# Reading a nanobody interface on a DUF3850 protein

The target is a DUF3850 domain-containing protein from Acinetobacter, and the sequence used here may represent just one domain of it. The binding site combines a helical surface, the loop leading into it and a neighbouring group of strands. The binder is a nanobody, a single antibody domain with three variable loops (CDR1, CDR2 and CDR3) on a conserved framework.

Target sequence: MDLIEKYGSYDAAKAKQQELSKMAADPRLLFVGNIIKEIGEIEIGLLDYRRQHNIFEVGDKVVFKNVEKFKDNMLQVAHIELQKVLDIKSGLNGYTSFDELRHAEPEELEAGKRLEVNQ

Starting nanobody: QWQLVESGGGLVQAGGSLRLSCTASGFTVSEYITGWYRQTAGNEREWVAFIYSDSVETYADSVKGRFTISRDNAKNTVYLQMNSLKPEDTAVYYCATIDLEGEIETRYWGQGTPVTVSS

The predicted pose of the binder on its target:
């Protein structure tokens, strides 16, 4: 069952994840492991949706699309409206048009940098 | 038998970076949900980030875009890269692993590593 079918919408899935996150943070609850597991399952669906629709949120790991113009460093979205990104290795801030970015692929996440992920 | 040992805490200026490590022994860290909690003086522990067995990452809203969790399976170690640190990030940081096998949830904790962010 995909994210939309299970939760109704992207925003509903995010809201459910936030609700579960508050429950998982409650130190009075002794048995939160299944809650934490569901948080991770929702995150998979949310990330897949953002990748498919080229949507960025704060915290997303991204790389530059144009290999000839930009270096292969991996960035994290730090602020949407300010177009702010953070180099995850150095911790330095930068600003760029989000049109220049794409989501990092799983292999790139493991490598910590942009790779040639075609074919 | 199962042990988690944190390291990498210290004193850092606001805007600076630290990398925390959590090395596991007695179990393979990639088979479980492992992450970070933090505790400020006079407060209960709050979750910060988790990395899941399928490598999905989840973050508390307060750290998204600034902190990155990762795992090195060869070293059986989970890392927390903390960037753009704020005085509000001052806390003792605890590594925790959640074991859900056998329908019984057990959480294993490290000793904690203190982080102080000065203004």
């Amino acid at each position: 069952m995909d994210l939309i079918e299970k939760y109704g919408s992207y925003d509903a899935a995010k809201a459910k994840q936030q609700e579960l996150s508050k429950m998982a943070a409650d130190p009075r609850l002794l048995f939160v492991g299944n809650i934490i597991k569901e948080i991770g399952e929702i995150e998979i669906g949310l990330l897949d949706y953002r990748r498919q629709h080229n949507i960025f949120e704060v915290g997303d790991k991204v790389v530059f699309k144009n290999v000839e113009k930009f270096k292969d460093n991996m960035l994290q979205v730090a602020h949407i409206e300010l177009q702010k990104v953070l180099d995850i290795k150095s911790g330095l801030n930068g600003y760029t048009s989000f049109d220049e970015l794409r989501h990092a692929e799983p292999e790139e996440l493991e490598a910590g940098k942009r790779l040639e992920v075609n074919q | 038998q199962w042990q988690l040992v944190e390291s990498g805490g210290g004193l850092v200026q606001a805007g600076g970076s630290l990398r925390l490590s959590c090395t596991a022994s007695g179990f393979t860290v990639s088979e479980y949900i492992t992450g970070w909690y933090r505790q400020t003086a006079g407060n209960e522990r709050e979750w910060v980030a988790f990395i899941y067995s399928d490598s999905v990452e989840t973050y508390a809203d307060s750290v998204k875009g600034r902190f990155t969790i990762s795992r090195d399976n060869a070293k059986n170690t989970v890392y927390l890269q903390m960037n753009s640190l704020k005085p509000e990030d001052t806390a003792v940081y605890y590594c925790a692993t959640i074991d859900l096998e056998g329908e019984i949830e057990t959480r294993y904790w490290g000793q904690g590593t203190p982080v102080t962010v000065s203004s």

Nothing here is measured in a lab: structures and effects on binding alike are predicted by a model. Residues are numbered sequentially along each chain, with no antibody numbering scheme.

In the starting model, CDR2 lies along the target helix that runs from G33 to I44. CDR3 meets the beginning of that helix and the loop before it, while the framework reaches target strand residues such as Q76 and L86. Each trial mutates the reference, meaning the best design so far, and is compared with it.

## Where CDR2 and CDR3 meet the helix

Trial 1 is V56T/R107W. In CDR2, V56 rests against target E43 and I44, and in CDR3, R107 hydrogen bonds to the backbone of target L29. If we introduce this pair, what we see is much looser predicted binding. The model cannot place the variant reliably, so its contacts are unknown. A new hydroxyl beside target I44 or a bulky ring beside the loop could be responsible, but the trial cannot separate them.

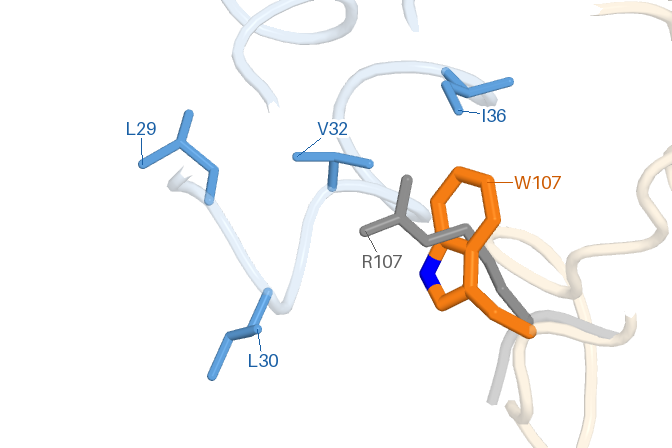
R107W, overlaid on the reference pose near target L29, L30, V32 and I36, with the old side chain in gray, the new one in orange and target residues in blue. The close-ups each come from a single predicted structure, whose polar contacts are dashed; a bond that most other predictions lack is treated as absent in the text.

Trial 2, F50V, changes a CDR2 residue whose ring lies against target I36. Against the reference, the F50V variant loses on predicted affinity. No dependable pose emerges. Valine is still hydrophobic but much shorter, so it probably lacks the reach to cover that isoleucine.

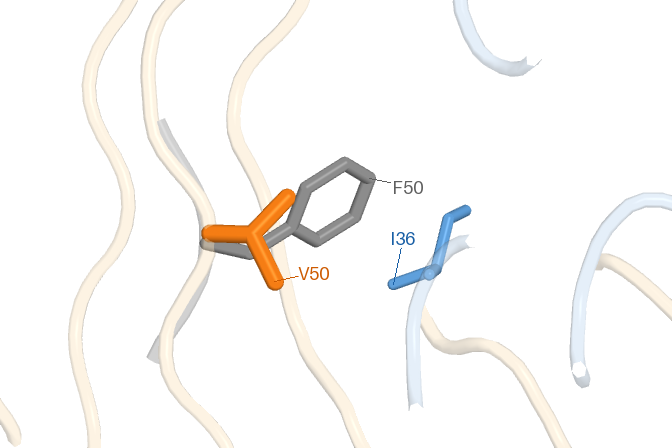
F50V, overlaid on the reference pose beside target I36.

Trial 3 brings L100Q to CDR3, where the leucine covers target G33. The result: computed binding deteriorates versus the reference. The variant's placement is uncertain. Because glycine has no side chain, it leaves a flat spot on the helix, which a nonpolar leucine may cover more favorably than an amide that needs hydrogen bond partners.

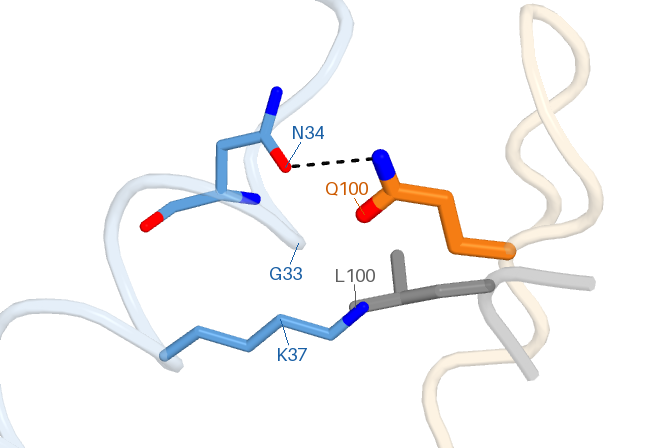
L100Q beside target G33, N34 and K37.

Trial 4 combines two CDR2 mutations, Y52N/D54F. Y52 contacts target I36 and G40 and hydrogen bonds to the I36 backbone, while D54 only grazes target I44. With both introduced, the model predicts far looser binding and settles on no clear pose. Asparagine may fit poorly, or the exchange of a charged aspartate for a large hydrophobic ring may disturb the loop.

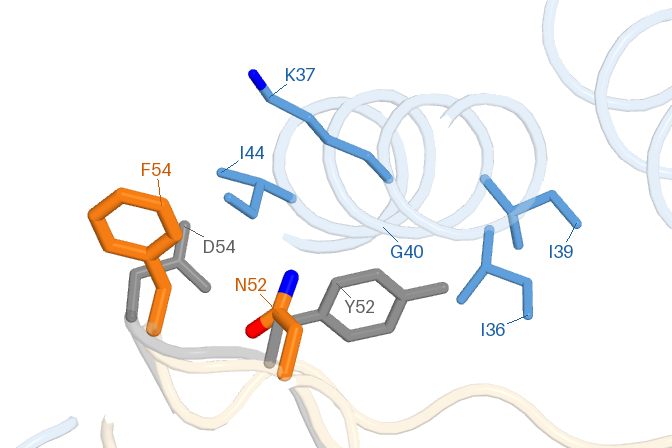
Y52N/D54F with target I36, K37, I39, G40 and I44.

Trial 5 is Y52S alone, replacing the same tyrosine that lies over target I36 and G40. Against the reference, this variant wins on predicted affinity, and Y52S is carried forward.

S52 makes no lasting contact with the target, but the interface shifts around it. Framework Q81 now touches target I88, framework N83 hydrogen bonds to the I88 backbone, and binder R107 bonds to the backbone of target L30. Meanwhile, binder V56 and T58 leave target E43, and binder I98 leaves target I36. A plausible reading is that removing the ring lets the whole nanobody sit more comfortably. A residue can make attractive contacts and still be in the way.

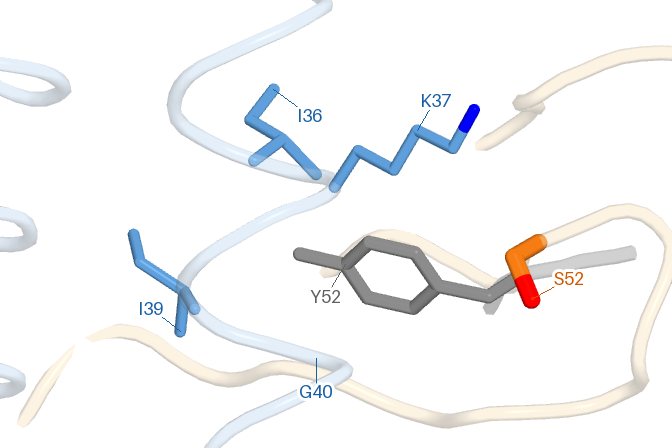
Y52S with target I36, K37, I39 and G40.

Trial 6 is E57T/R107Q. Binder E57 forms a salt bridge with target K61, and R107 has its hydrogen bond to the target L30 backbone. The outcome: modelled binding deteriorates sharply, with no trustworthy pose to inspect. Both mutations remove a charge and shorten a side chain. Losing the salt bridge is a reasonable suspect, though this pair does not isolate it.

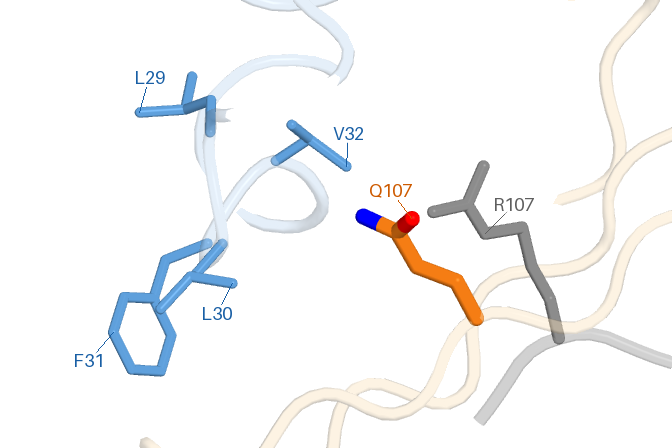
R107Q near target L29, L30, F31 and V32.

Trial 7 makes S53G/T58I in CDR2. S53 has no persistent partner on the target, while T58 touches target I39. If we introduce these mutations, we see tighter predicted binding, so both join Y52S in the reference.

I58 keeps target I39 and adds I36 and G40, although framework W47 loses target S21. G53 stays out of contact. Replacing threonine with a larger, fully nonpolar side chain seems well suited to this hydrophobic face of the helix. Glycine could also help by letting the loop bend differently, so the credit belongs to the pair.

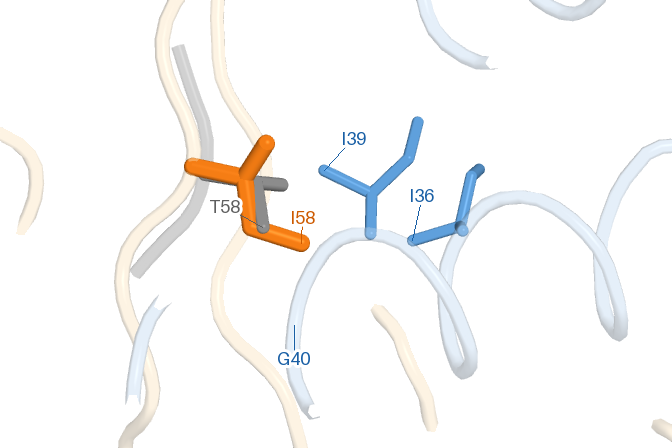
T58I against target I36, I39 and G40.

## The start of the helix and the salt bridge

Trial 8 is I58L/E105M. Binder I58 spans target I36, I39 and G40. In CDR3, E105 lies against target F31 and V32 and hydrogen bonds to the backbone of V32 and G33. Against the reference, the variant loses heavily on predicted affinity.

L58 shifts to target I39 and E43. M105 touches target V32 and makes a backbone-to-backbone hydrogen bond with target L30, but the glutamate's bonds are gone. Binder R107 also moves from target L30 to P27. Either uncovering target I36 or giving up those polar contacts could account for the drop.

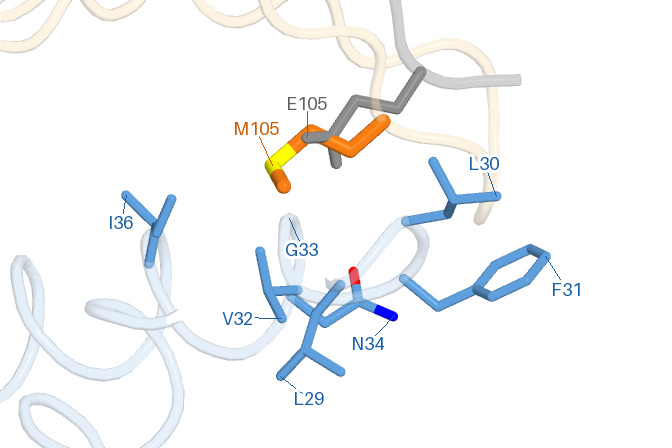
E105M beside target residues L29 through N34 and I36.

Trial 9, E105I, changes only the glutamate that bonds to target V32 and G33. Here, computed binding falls far below the reference. I105 nestles against target L30, F31 and V32 without those hydrogen bonds, and binder E44, I98 and R107 lose their respective contacts with target P27, G33 and L30. Backbone NH groups at the start of a helix lack partners within it, and a carboxylate suits them well. Hydrophobic contact apparently cannot replace that interaction.

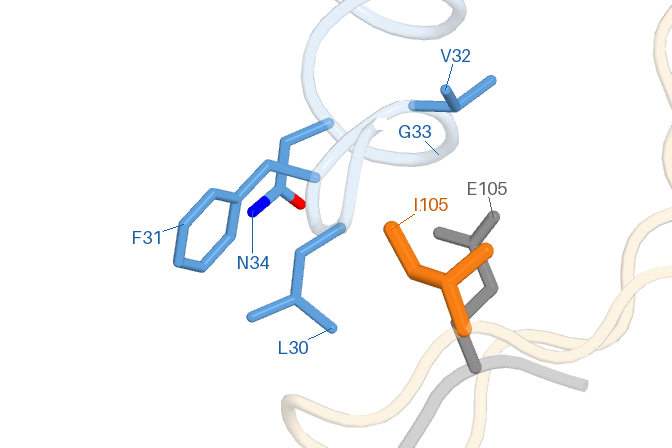
E105I with target L30, F31, V32, G33 and N34.

Trial 10 is S55N/E57T in CDR2. S55 has no stable target contact, and E57 pairs with target K61. When we introduce both, predicted binding becomes much looser and the pose is unresolved. E57T is shared with trial 6, which strengthens the suspicion that the salt bridge matters, although it again comes with another mutation.

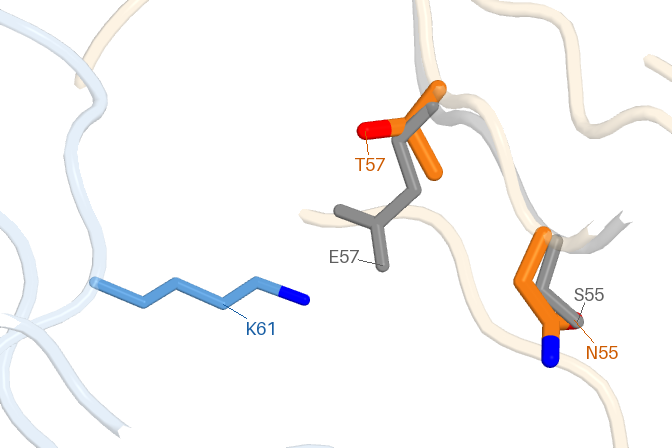
S55N/E57T, overlaid on the reference pose near target K61.

## Around target G33, K37 and K61

Trial 11, L100W, enlarges the CDR3 leucine that now contacts both G33 and K37 of the target. Against the reference, the variant loses by a wide margin on predicted affinity. W100 retains G33 but not K37. Elsewhere, binder R107 switches from the backbone of target L30 to L29, and binder W47 regains target S21. Together with L100Q, this suggests that the position needs a nonpolar side chain of moderate size, since a rigid indole may not follow the helix surface as closely.

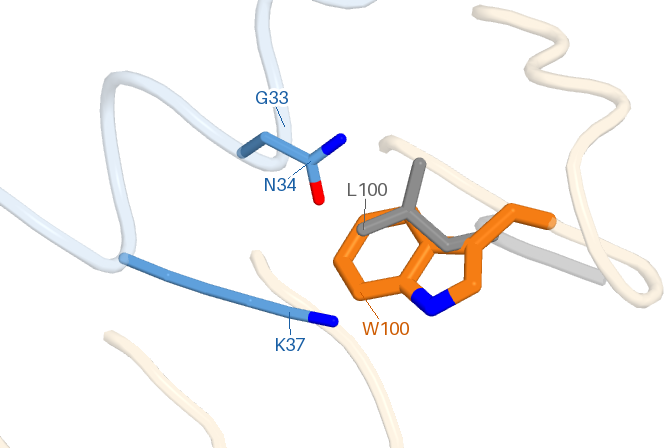
L100W beside target G33, N34 and K37.

Trial 12 is I33L in CDR1, where the isoleucine touches target I36 and K37. The result: predicted binding holds about steady, and the reference keeps I33. L33 contacts only target I36, while framework W47 picks up target A24. This position seems to tolerate a change in branching when size and hydrophobicity are preserved.

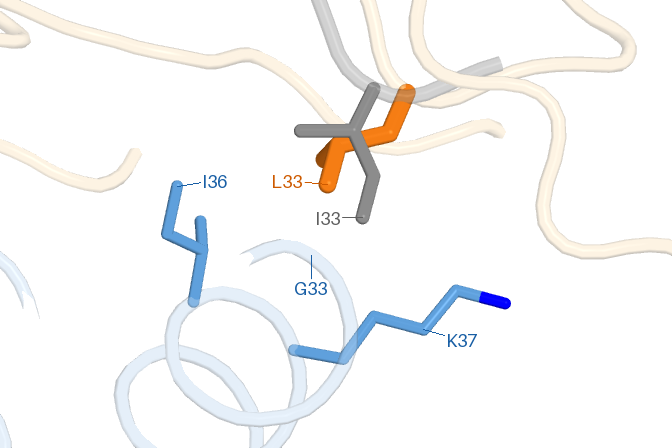
Binder mutation I33L with target G33, I36 and K37.

Trial 13, I98Q, alters another CDR3 residue lying over target G33. If we introduce it, we see far looser binding in the model. Q98 merely brushes target V32. Binder W47 gains target S21, but binder E44, I58 and R107 lose their respective contacts with target P27, I36 and L30. As at binder position 100, an amide appears to be a poor cover for the glycine, and the disturbance seems to spread.

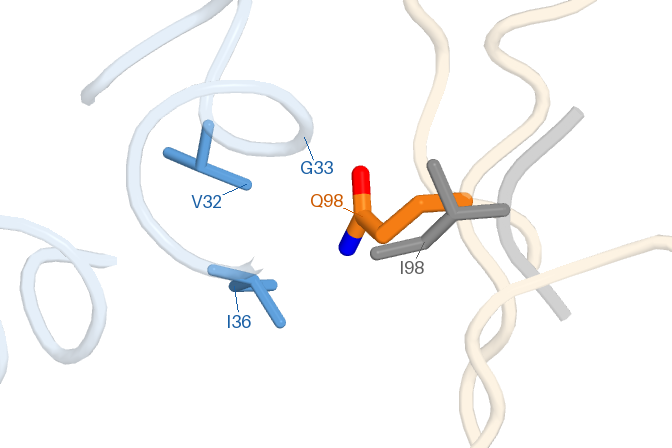
I98Q near target V32, G33 and I36.

Trial 14 is E105L, replacing the glutamate that touches target F31 and V32 and bonds to the V32 and G33 backbone. Against the reference, this variant loses badly on computed affinity. Like methionine, L105 touches target V32 and bonds to L30 through its own backbone. Binder E103 and R107 gain contacts with target F31 and P27 respectively, but binder F50 and I58 both come away from target I36. Leucine is close to glutamate in size, so the missing carboxylate is the likely cause.

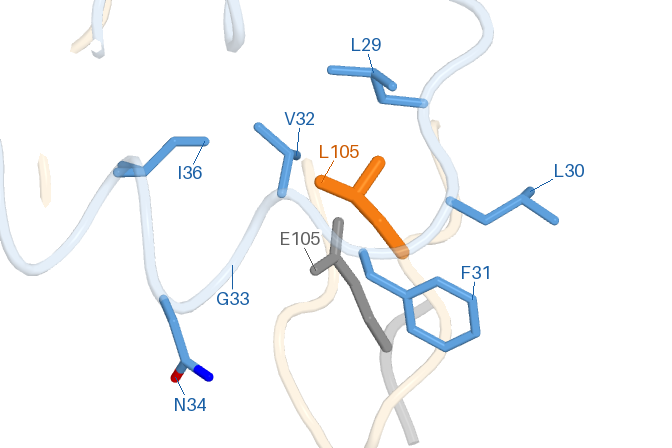
E105L beside target residues L29 through N34 and I36.

Trial 15, E57M, changes only the binder's salt bridge partner for target K61. The outcome: predicted binding deteriorates steeply, and the model finds no convincing arrangement for the complex. Methionine offers similar reach without the charge. Alongside both E57T variants, this points to the charge pairing as an important anchor.

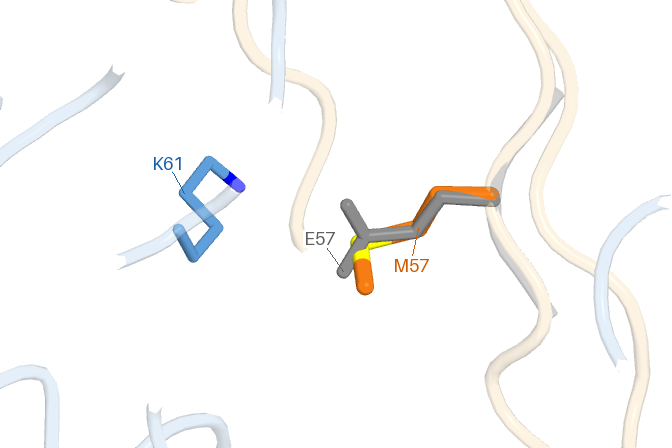
E57M beside target K61.

## Both ends of the helix

Trial 16 is V56F/R107I. In the current reference, V56 contacts target G40, E43 and I44, and R107 hydrogen bonds to the target L30 backbone. If we introduce the pair, we see tighter predicted binding, and this variant becomes the reference.

F56 lies over target G40 and I44, while I107 has no consistent target contact. Binder W47 gains target A24, binder I58 trades target G40 for E43, and binder I33 loses target I36. The phenyl ring may fill the space above the glycine better than valine does, but neither mutation is tested alone. The arginine's hydrogen bond is evidently dispensable in this setting.

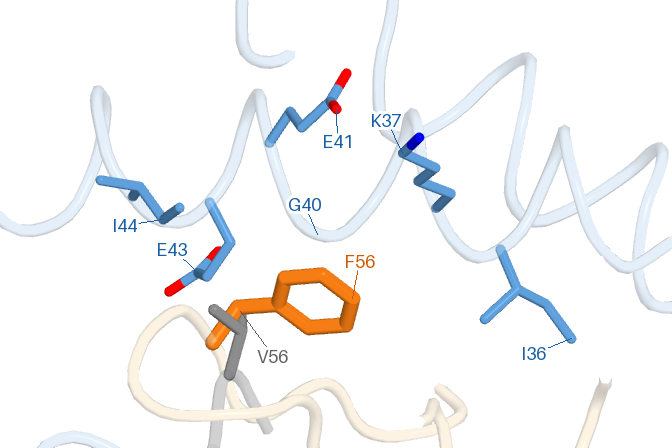
V56F with target I36, K37, G40, E41, E43 and I44.

Trial 17 is I33V/E105S. Binder I33 now rests on target K37, while E105 touches target F31 and bonds to the backbone of V32 and G33. Against the reference, the variant loses a great deal of predicted affinity.

V33 only skims target I36. S105 keeps a hydrogen bond to target G33 and adds a backbone bond to L30, but loses F31 and V32. Binder E44 forms a salt bridge with target R28, and binder I98 leaves target G33. Serine may be too short, and lack the charge, to stand in for glutamate, though the smaller valine could also contribute.

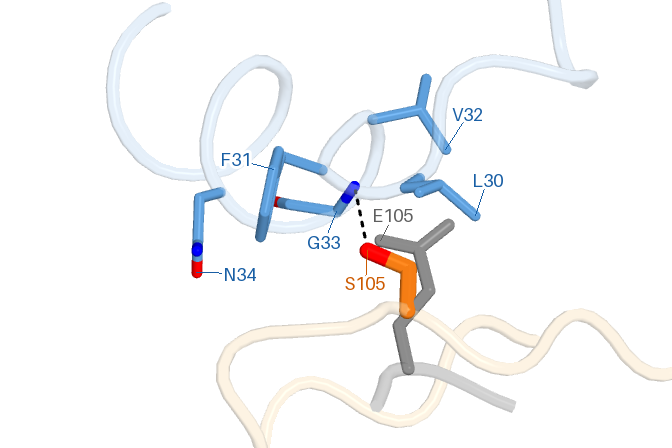
E105S with target L30, F31, V32, G33 and N34.

## What this target wants from a binder

The best design overall comes from trial 16. It carries Y52S/S53G/V56F/T58I/R107I, has a confidently modelled interface and is predicted to bind far better than the start.

Final nanobody: QWQLVESGGGLVQAGGSLRLSCTASGFTVSEYITGWYRQTAGNEREWVAFISGDSFEIYADSVKGRFTISRDNAKNTVYLQMNSLKPEDTAVYYCATIDLEGEIETIYWGQGTPVTVSS

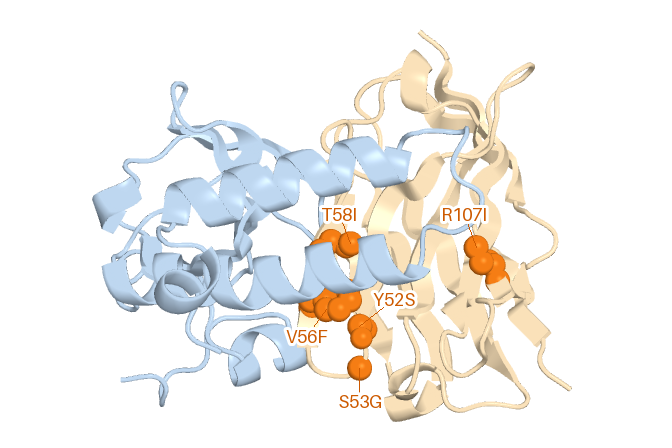
The whole final complex, with the target in pale blue, the binder in pale orange and side chains that differ from the start as orange spheres.

The predictions favor glutamate at two binder positions: E57 to pair with target K61, and E105 to meet the backbone of target V32 and G33. Every variant that replaces either is predicted to bind far worse, even when it gains other contacts.

Along the helix, they favor nonpolar side chains of suitable size. Binder F50 covers target I36, while I98 and L100 cover target G33, and binder position 33 accepts isoleucine or leucine. Binder I58 and F56 appear to suit the stretch from target I36 to I44, with the caveat that each arrives with a second mutation. At binder position 52, a small serine is preferred to tyrosine. The framework contributes too, with W47 on target S21 and A24, and F67, T68, Q81 and N83 around target Q76 and I88, though no trial varies these residues.

The changes to avoid, on these predictions, are neutralizing either glutamate, shrinking binder F50 to valine, placing glutamine over target G33 and enlarging binder L100 to tryptophan.